A leucine sits on a strand of the phage head closure protein, the target here, where the backbone is free to pair with a strand of a 94-residue minibinder. Aromatic side chains and a cluster of mixed charges lie nearby. Every structure and outcome below is computed, and none is measured.

Target sequence: MFRNNGNLTSQLNRKLELWRNVPSSEMNELGQYPIVETLIKTVWGGIIPQTGQLLSGRAADTTLSRTTHKIKVRYDSSILPSDWFVYGGSRYDILYILDPYLNHERLEIFCEVVV

Starting binder: SEELEREMVATVRALVALMERRGGGHIVLMPPDRARAFAALSLERQLAIVRRMAEAAGDRYDLQVLLEPDEDAEEEEGGPPVRLLIMLRRRRNQ

Computed backbone of the complex, before any changes:
């Protein structure tokens, strides 16, 4: 049996970068405000490879996104589904954000690692 | 298991209707007693249910079902606690 529910702080031991595509505040040479990949902040979190039983009703073609990792952070409403995390040189694209029981204690963020 | 199947398929249909109005990915956490009931089924039966759910999701959505340990619960009544998650996301097009 495995328990984690009483020790959230010790589970959040990795420093993650949160990134977002943001319109630049600076105009380029063409008079445009390009969309720029921007570091929004760093957060403490856990990165856990997905180990549960994942079932799908159809074999996906090559475009199917797959959950490979779960990232746990303290509740933070500023994290958007279009964001991604970076840790250890790897990018983690957000697929789903779960606020367990809607109690605003933590988020469980299901991600696909990009290699 | 027939009633559980109907409930899980109905959940997918409701999620599809919601997502047609909004977009994005959605995740539903099933009640603990439903999660235990699903976990008690054979793998063959679990897959049959998930196939029905995927059919209900249709061609525009990818369905995934996750059965995992429930970190927020203590072991009860002869087994580890489990969570059952229904995840629905619009397919990426080619």
């Amino acid at each position: 049996m495995f328990r984690n529910n009483g020790n959230l702080t010790s589970q959040l031991n990795r420093k993650l970068e949160l990134w977002r595509n943001v319109p630049s505040s600076e105009m380029n040479e063409l008079g445009q405000y390009p969309i720029v990949e921007t570091l929004i902040k760093t957060v403490w979190g856990g990165i856990i490879p997905q180990t549960g039983q994942l079932l799908s009703g159809r074999a996906a073609d090559t475009t199917l996104s797959r959950t490979t990792h779960k990232i746990k952070v303290r509740y933070d409403s500023s994290i958007l589904p279009s964001d991604w995390f970076v840790y250890g040189g790897s990018r983690y694209d957000i697929l789903y954000i779960l606020d367990p029981y809607l109690n605003h204690e933590r988020l469980e963020i299901f991600c696909e690692v990009v290699v | 298991s027939e009633e559980l199947e109907r409930e899980m398929v109905a959940t997918v249909r409701a999620l599809v209707a919601l997502m047609e109005r909004r977009g994005g990915g959605h995740i539903v956490l099933m009640p603990p007693d439903r999660a235990r009931a699903f976990a008690a089924l054979s793998l063959e039966r679990q897959l049959a249910i998930v196939r029905r759910m995927a059919e209900a999701a249709g061609d525009r959505y990818d369905l995934q079902v996750l059965l995992e340990p429930d970190e927020d619960a203590e072991e009860e009544e002869g087994g580890p606690p489990v969570r059952l998650l229904i995840m629905l996301r619009r397919r990426r097009n080619q």

Each design is made from, and compared with, the best binder so far, called the template. Substitutions are always in the binder.

## Design 1: A73E

Problem: Does A73E leave the starting binder with less predicted affinity?

Solution: No, it holds more, and becomes the template. The loop alanine has no steady contact, while glutamate grazes target Tyr101, which loses its hydrogen bond to binder Asp70. These contacts do not explain the gain.

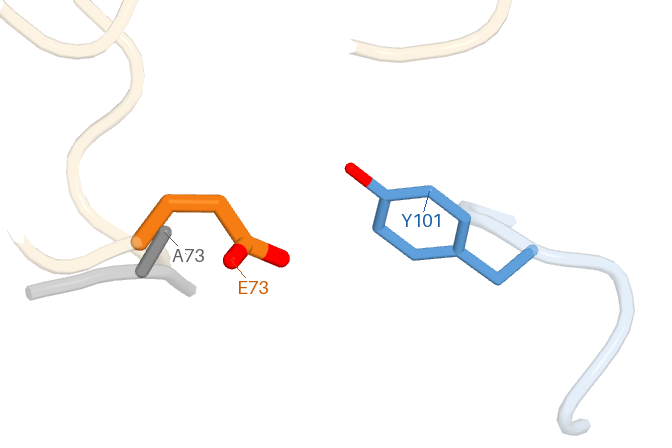
A73E beside target Tyr101, with the old side chain gray, the new one orange and the target blue. The close-ups each come from a single predicted structure, whose polar contacts are dashed; only those that persist from model to model count as bonds in the text.

## Design 2: G25L

Problem: What does G25L do to the modelled interaction?

Solution: It loosens it, so the template stands. Either loop residue only brushes target Leu95 and Tyr96, and binder Arg89 stops resting against that leucine. The loop may need glycine's flexibility.

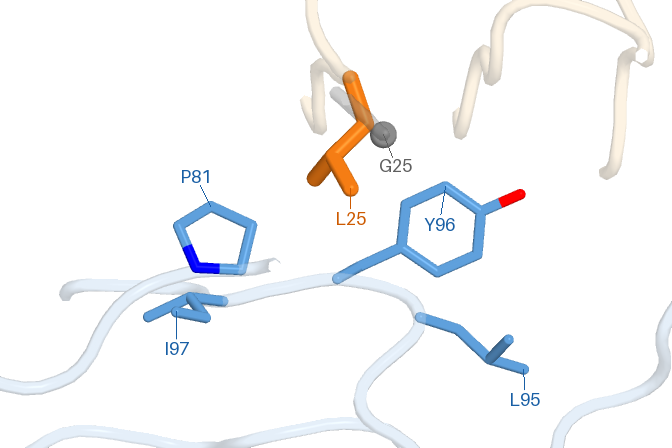
G25L near target Leu95 and Tyr96.

## Design 3: H26R

Problem: How does H26R change predicted binding?

Solution: It boosts binding and joins A73E in the template. Histidine and arginine on the first strand both just skim target Tyr96, leaving the cause unclear.

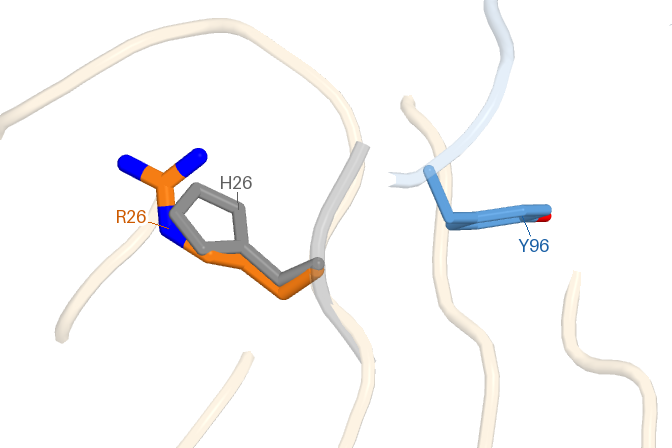
H26R beside target Tyr96.

## Design 4: L66F+L67H

Problem: Does L66F+L67H retain less predicted affinity than the template?

Solution: Yes, far less, and both are dropped. On the second strand, binder position 66 keeps target Gln50 and Leu54 but loses Gly52. Position 67 keeps its backbone pairing with target Gln53, adding packing and another hydrogen bond there, and binder Met87 reaches target Phe110. The new rings may strain the paired strands, but this design cannot apportion the blame.

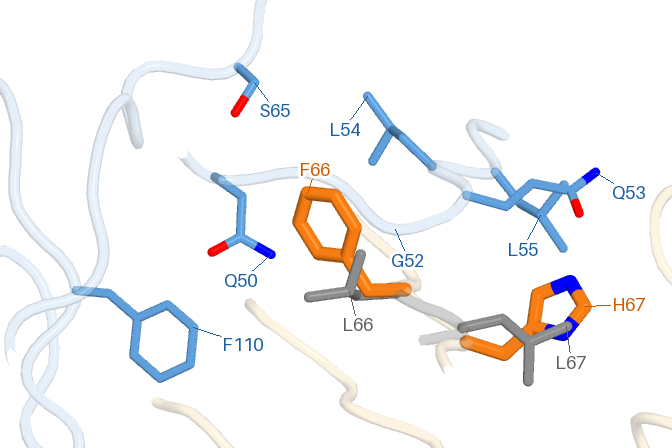
L66F+L67H among target Gln50, Gly52, Gln53 and Leu54.

## Design 5: G25L with H26R present

Problem: What does G25L do to the modelled interaction on the updated template?

Solution: It loosens it again and is discarded. Leucine now lies against target Tyr96, and packing appears elsewhere with target Leu55, Arg58 and Leu98. However, binder Met87 leaves target Tyr96, binder Ala54 leaves target Gly57, and binder Arg89 loses its hydrogen bond to the target Leu95 backbone. Replacing glycine seems to unsettle the third strand both times.

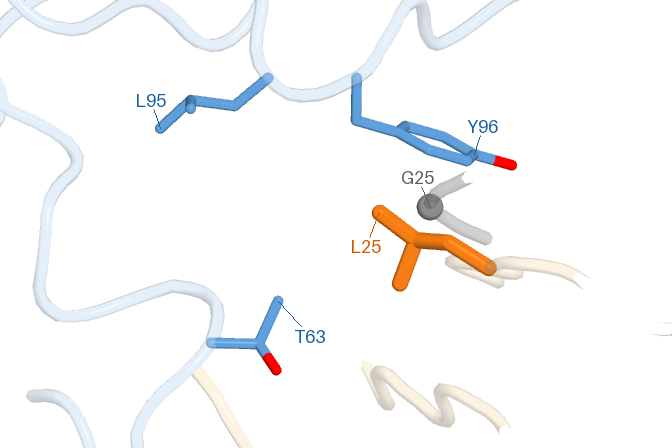
G25L near target Thr63, Leu95 and Tyr96.

## Design 6: D72W

Problem: How does D72W change computed binding?

Solution: It erodes binding, so aspartate stays. That loop residue forms a salt bridge with target Arg106, despite the like charge of nearby Glu108. Tryptophan leans on the arginine and hydrogen-bonds to target Glu108 and, through backbone, Asn4. The charge pair is apparently worth more.

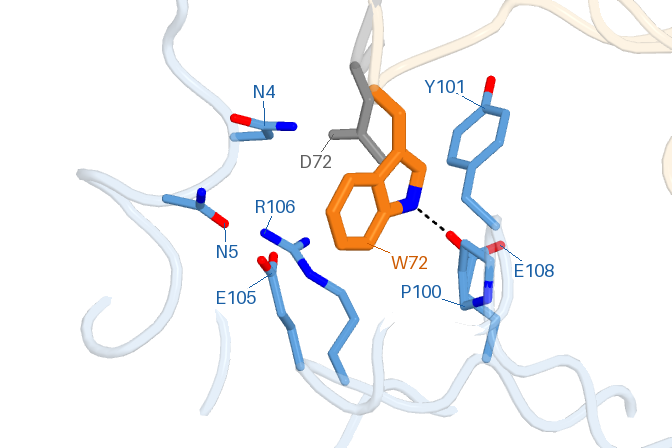
D72W with target Asn4, Arg106 and Glu108.

## Design 7: M87P

Problem: Is M87P expected to retain less affinity than the template?

Solution: Yes, far less, and it is rejected. Both residues contact target Tyr96. Binder Arg89 loses its packing with target Leu95, while contacts with target Leu55 and Pro100 appear. Proline lacks an amide hydrogen and restricts the backbone, so it probably distorts the third strand.

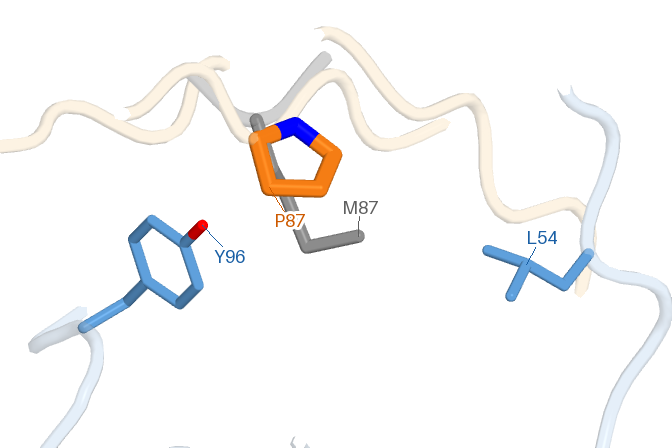
M87P with target Leu54 and Tyr96.

## Design 8: I27M+L43F

Problem: What does I27M+L43F do to the predicted interaction?

Solution: It loosens it greatly, and neither is kept. In the template, first-strand Ile27 nestles against target Tyr96, Leu98 and Phe110, while binder Leu43, in the third helix, grazes target Gln53 and Leu55. The variant cannot be placed reliably. Losing a branched, strand-favoring residue or crowding the helix could each be responsible.

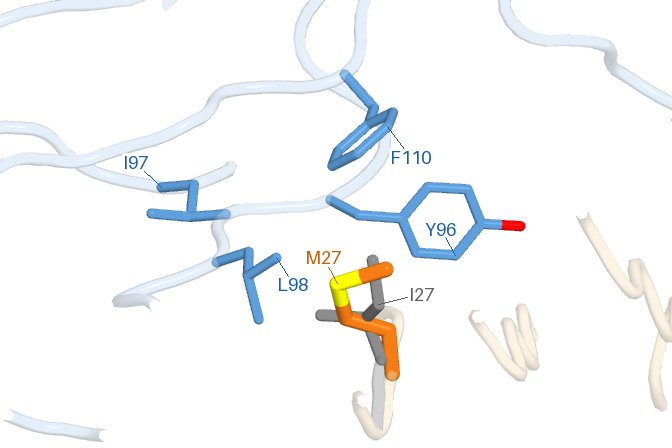
I27M laid onto the template's pose, near target Tyr96, Leu98 and Phe110.

## Design 9: R83L

Problem: How does R83L change predicted binding?

Solution: It erodes binding severely, so arginine remains. On the third strand, binder Arg83 forms a salt bridge with target Glu108, close to the positive Lys70 and Arg106. Leucine yields no dependable pose, suggesting that the bridge outweighs the repulsion.

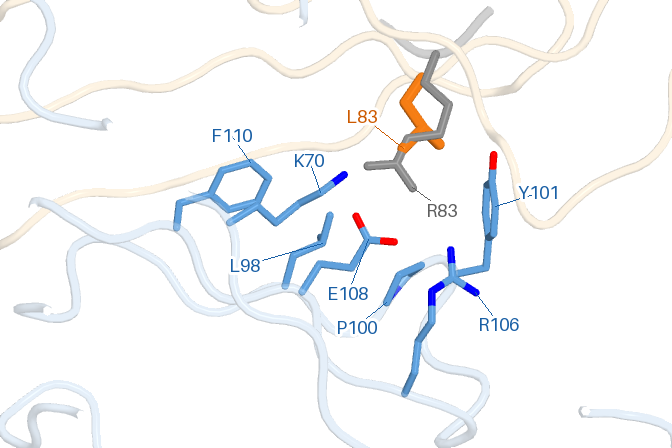
R83L with target Lys70, Arg106 and Glu108.

## Design 10: E68I

Problem: Does E68I retain less computed affinity than the template?

Solution: Yes, far less, and it is dropped. On the second strand, binder Glu68 hydrogen-bonds to target Gln50 and pairs with Lys70, although target Glu108 is close. With isoleucine the binder's placement is uncertain, plausibly because a hydrocarbon cannot satisfy those polar partners.

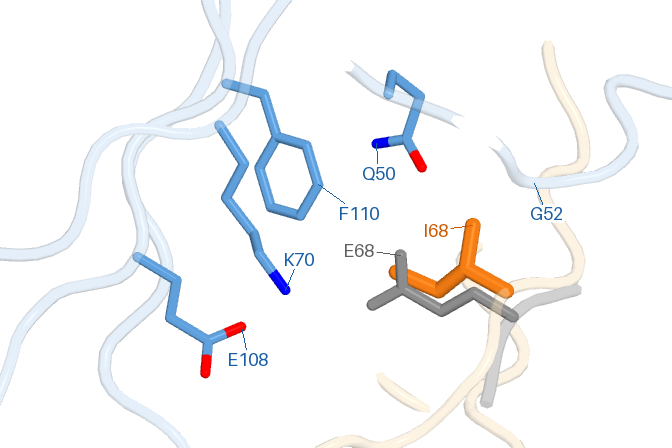
E68I with target Gln50, Lys70 and Glu108.

## Design 11: F38L

Problem: What does F38L do to the modelled interaction?

Solution: It loosens it sharply, so phenylalanine stays. From the second helix, the ring presses on target Leu55, which leucine scarcely reaches. Binder Leu66 also shifts from target Leu54 to Gln53. Covering target Leu55 seems to require the larger side chain.

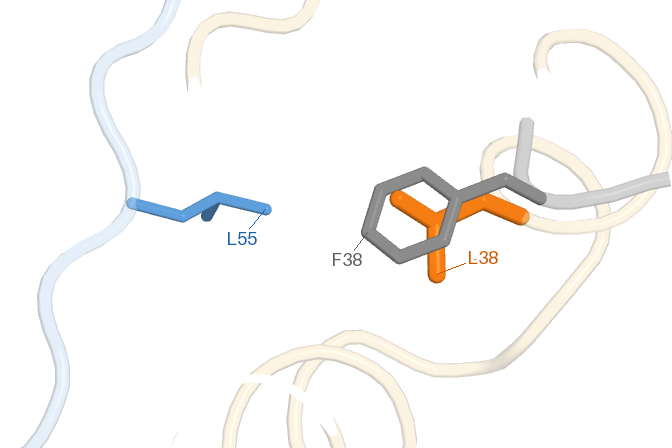
F38L beside target Leu55.

## Design 12: E71D

Problem: How does E71D change predicted binding?

Solution: It leaves binding about as is, and the template stands. The shorter loop acid trades a glancing contact with target Lys72 for one with Asn4. Binder Arg92 meets target Arg66, where packing and repulsion may cancel.

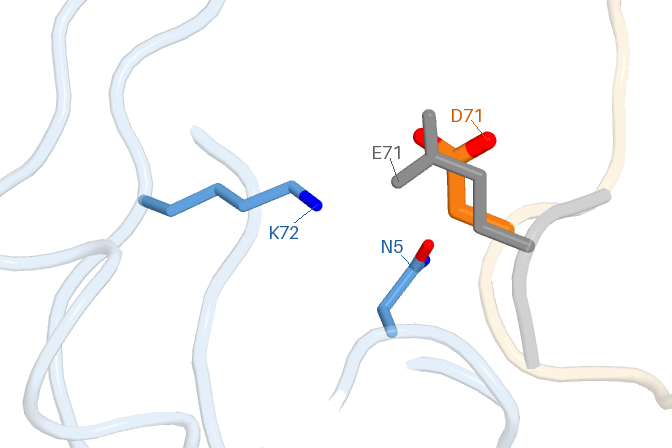
E71D near target Asn5 and Lys72.

## Design 13: L66F

Problem: Does L66F alone retain less predicted affinity than the template?

Solution: Yes, it retains less and is set aside. Phenylalanine keeps target Gln50, Gly52 and Leu54 and adds Gln53, with further packing elsewhere, so lost contacts are not the cause. Leucine may simply fit better. The steeper fall in design 4 suggests that L67H adds harm there.

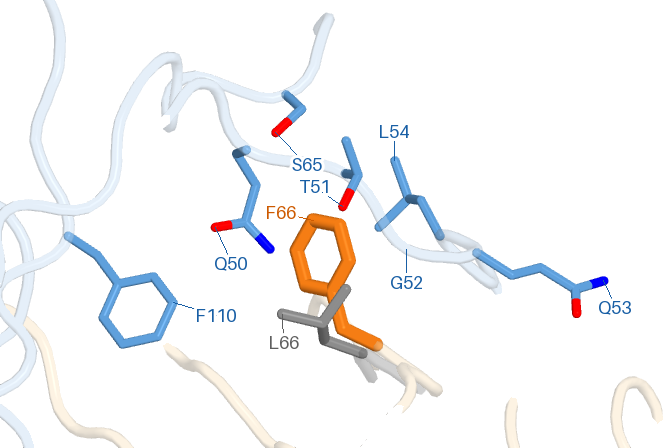
L66F among target Gln50, Gly52, Gln53 and Leu54.

## Design 14: R91H

Problem: What does R91H do to the computed interaction?

Solution: Nothing notable; the interaction holds and the template is unchanged. The loop arginine lies against the like-charged target Arg58, whereas histidine merely brushes target Asp61. Relief from repulsion may offset the lost packing.

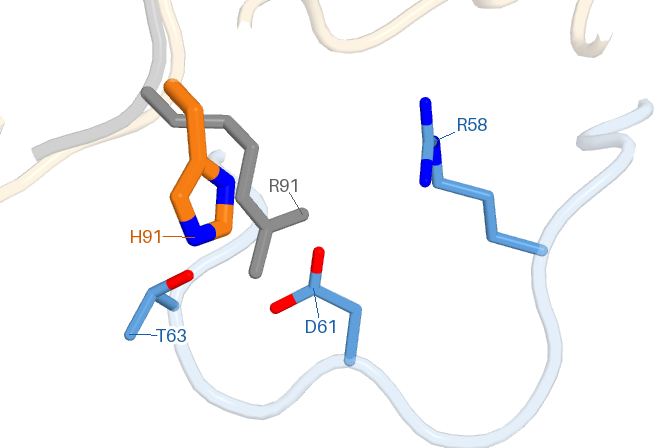
R91H near target Arg58 and Asp61.

## Design 15: V50M

Problem: How does V50M change predicted binding?

Solution: It erodes binding badly and is rejected. Valine in the third helix sits against target Leu55 and Ser56, and methionine leaves no trustworthy pose. The space is probably too tight for a longer chain.

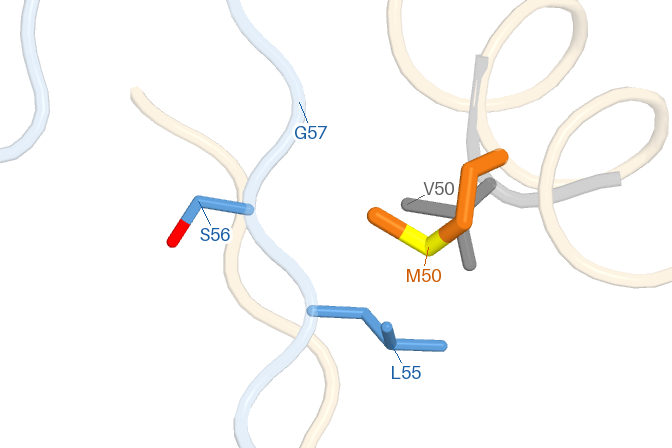
V50M with target Leu55, Ser56 and Gly57.

## Design 16: L29P+Q46R

Problem: Does L29P+Q46R retain less predicted affinity than the template?

Solution: No, it holds more, and both are carried forward. On the first strand, binder position 29 moves from target Tyr101 to Leu98. In the third helix, glutamine only skims target Gln53 and Leu55, while the longer arginine hydrogen-bonds to the former. Either substitution, or both, could supply the gain.

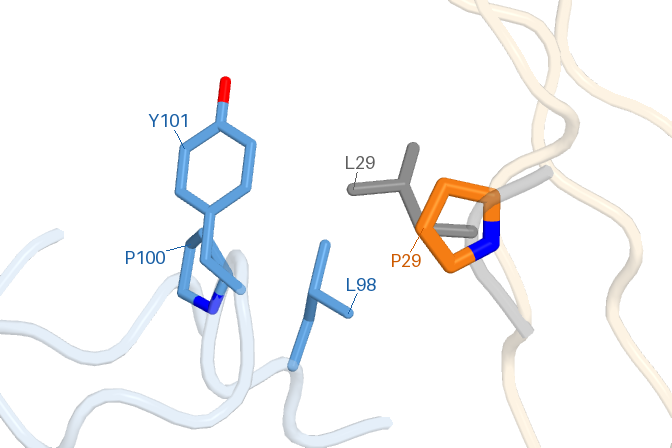
L29P near target Leu98, Pro100 and Tyr101.

## Design 17: A54Q

Problem: What does A54Q do to the modelled interaction?

Solution: It tightens it and enters the template. Alanine in the third helix touches target Gly57; glutamine keeps that contact and adds packing and a hydrogen bond with target Arg58. Binder Arg46 and Leu47 settle onto target Leu55, and binder Gln64 hydrogen-bonds to target Ser56. The longer polar chain may steady this target loop.

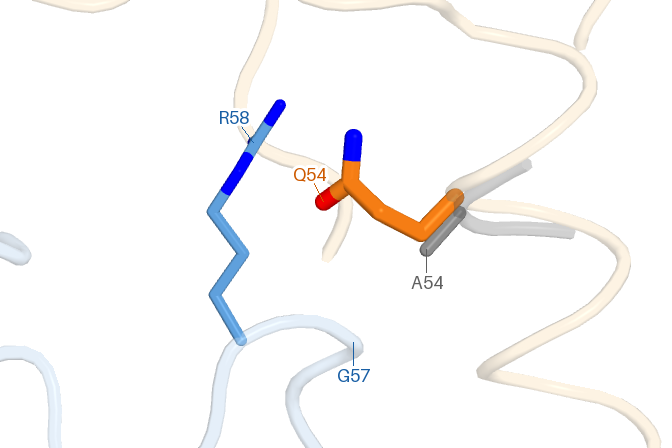
A54Q beside target Gly57 and Arg58.

## What the target wants

The best design, H26R+L29P+Q46R+A54Q+A73E, has a confidently modelled interface and is predicted to bind far better than the start.

Final binder: SEELEREMVATVRALVALMERRGGGRIVPMPPDRARAFAALSLERRLAIVRRMQEAAGDRYDLQVLLEPDEDEEEEEGGPPVRLLIMLRRRRNQ

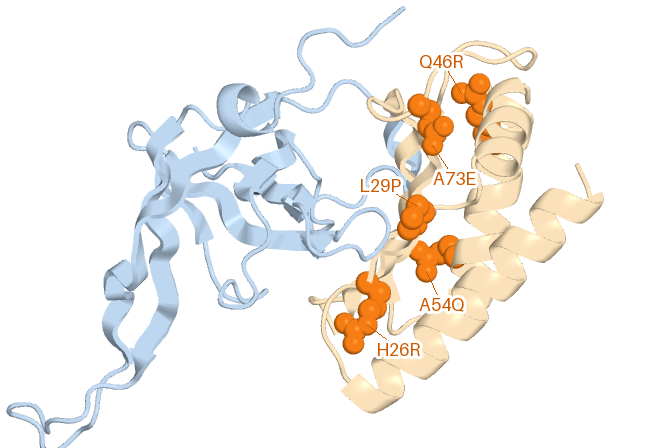
The final complex, with the target pale blue, the binder pale orange and the substituted side chains as orange spheres.

The predictions favor a binder strand whose positions 63, 65 and 67 pair with the backbone of target Gly57, Leu55 and Gln53, with leucine rather than phenylalanine at binder position 66. Around target Leu55 they favor the binder's aromatic Phe38 and compact Val50, plus Gln54 reaching target Arg58. Binder Pro29 and Arg46 are supported only as a pair.

Hydrophobic binder Ile27, Leu85 and Met87 cover the target's Tyr96, Leu98 and Phe110 patch, while charged binder Glu68, Asp72 and Arg83 match target Lys70, Arg106 and Glu108 respectively. Binder positions 71 and 91 tolerate the mild changes tried. The predictions disfavor hydrophobic replacements in that charge network, extra bulk at binder positions 50 and 66, leucine at 25 or 38, and proline at 87.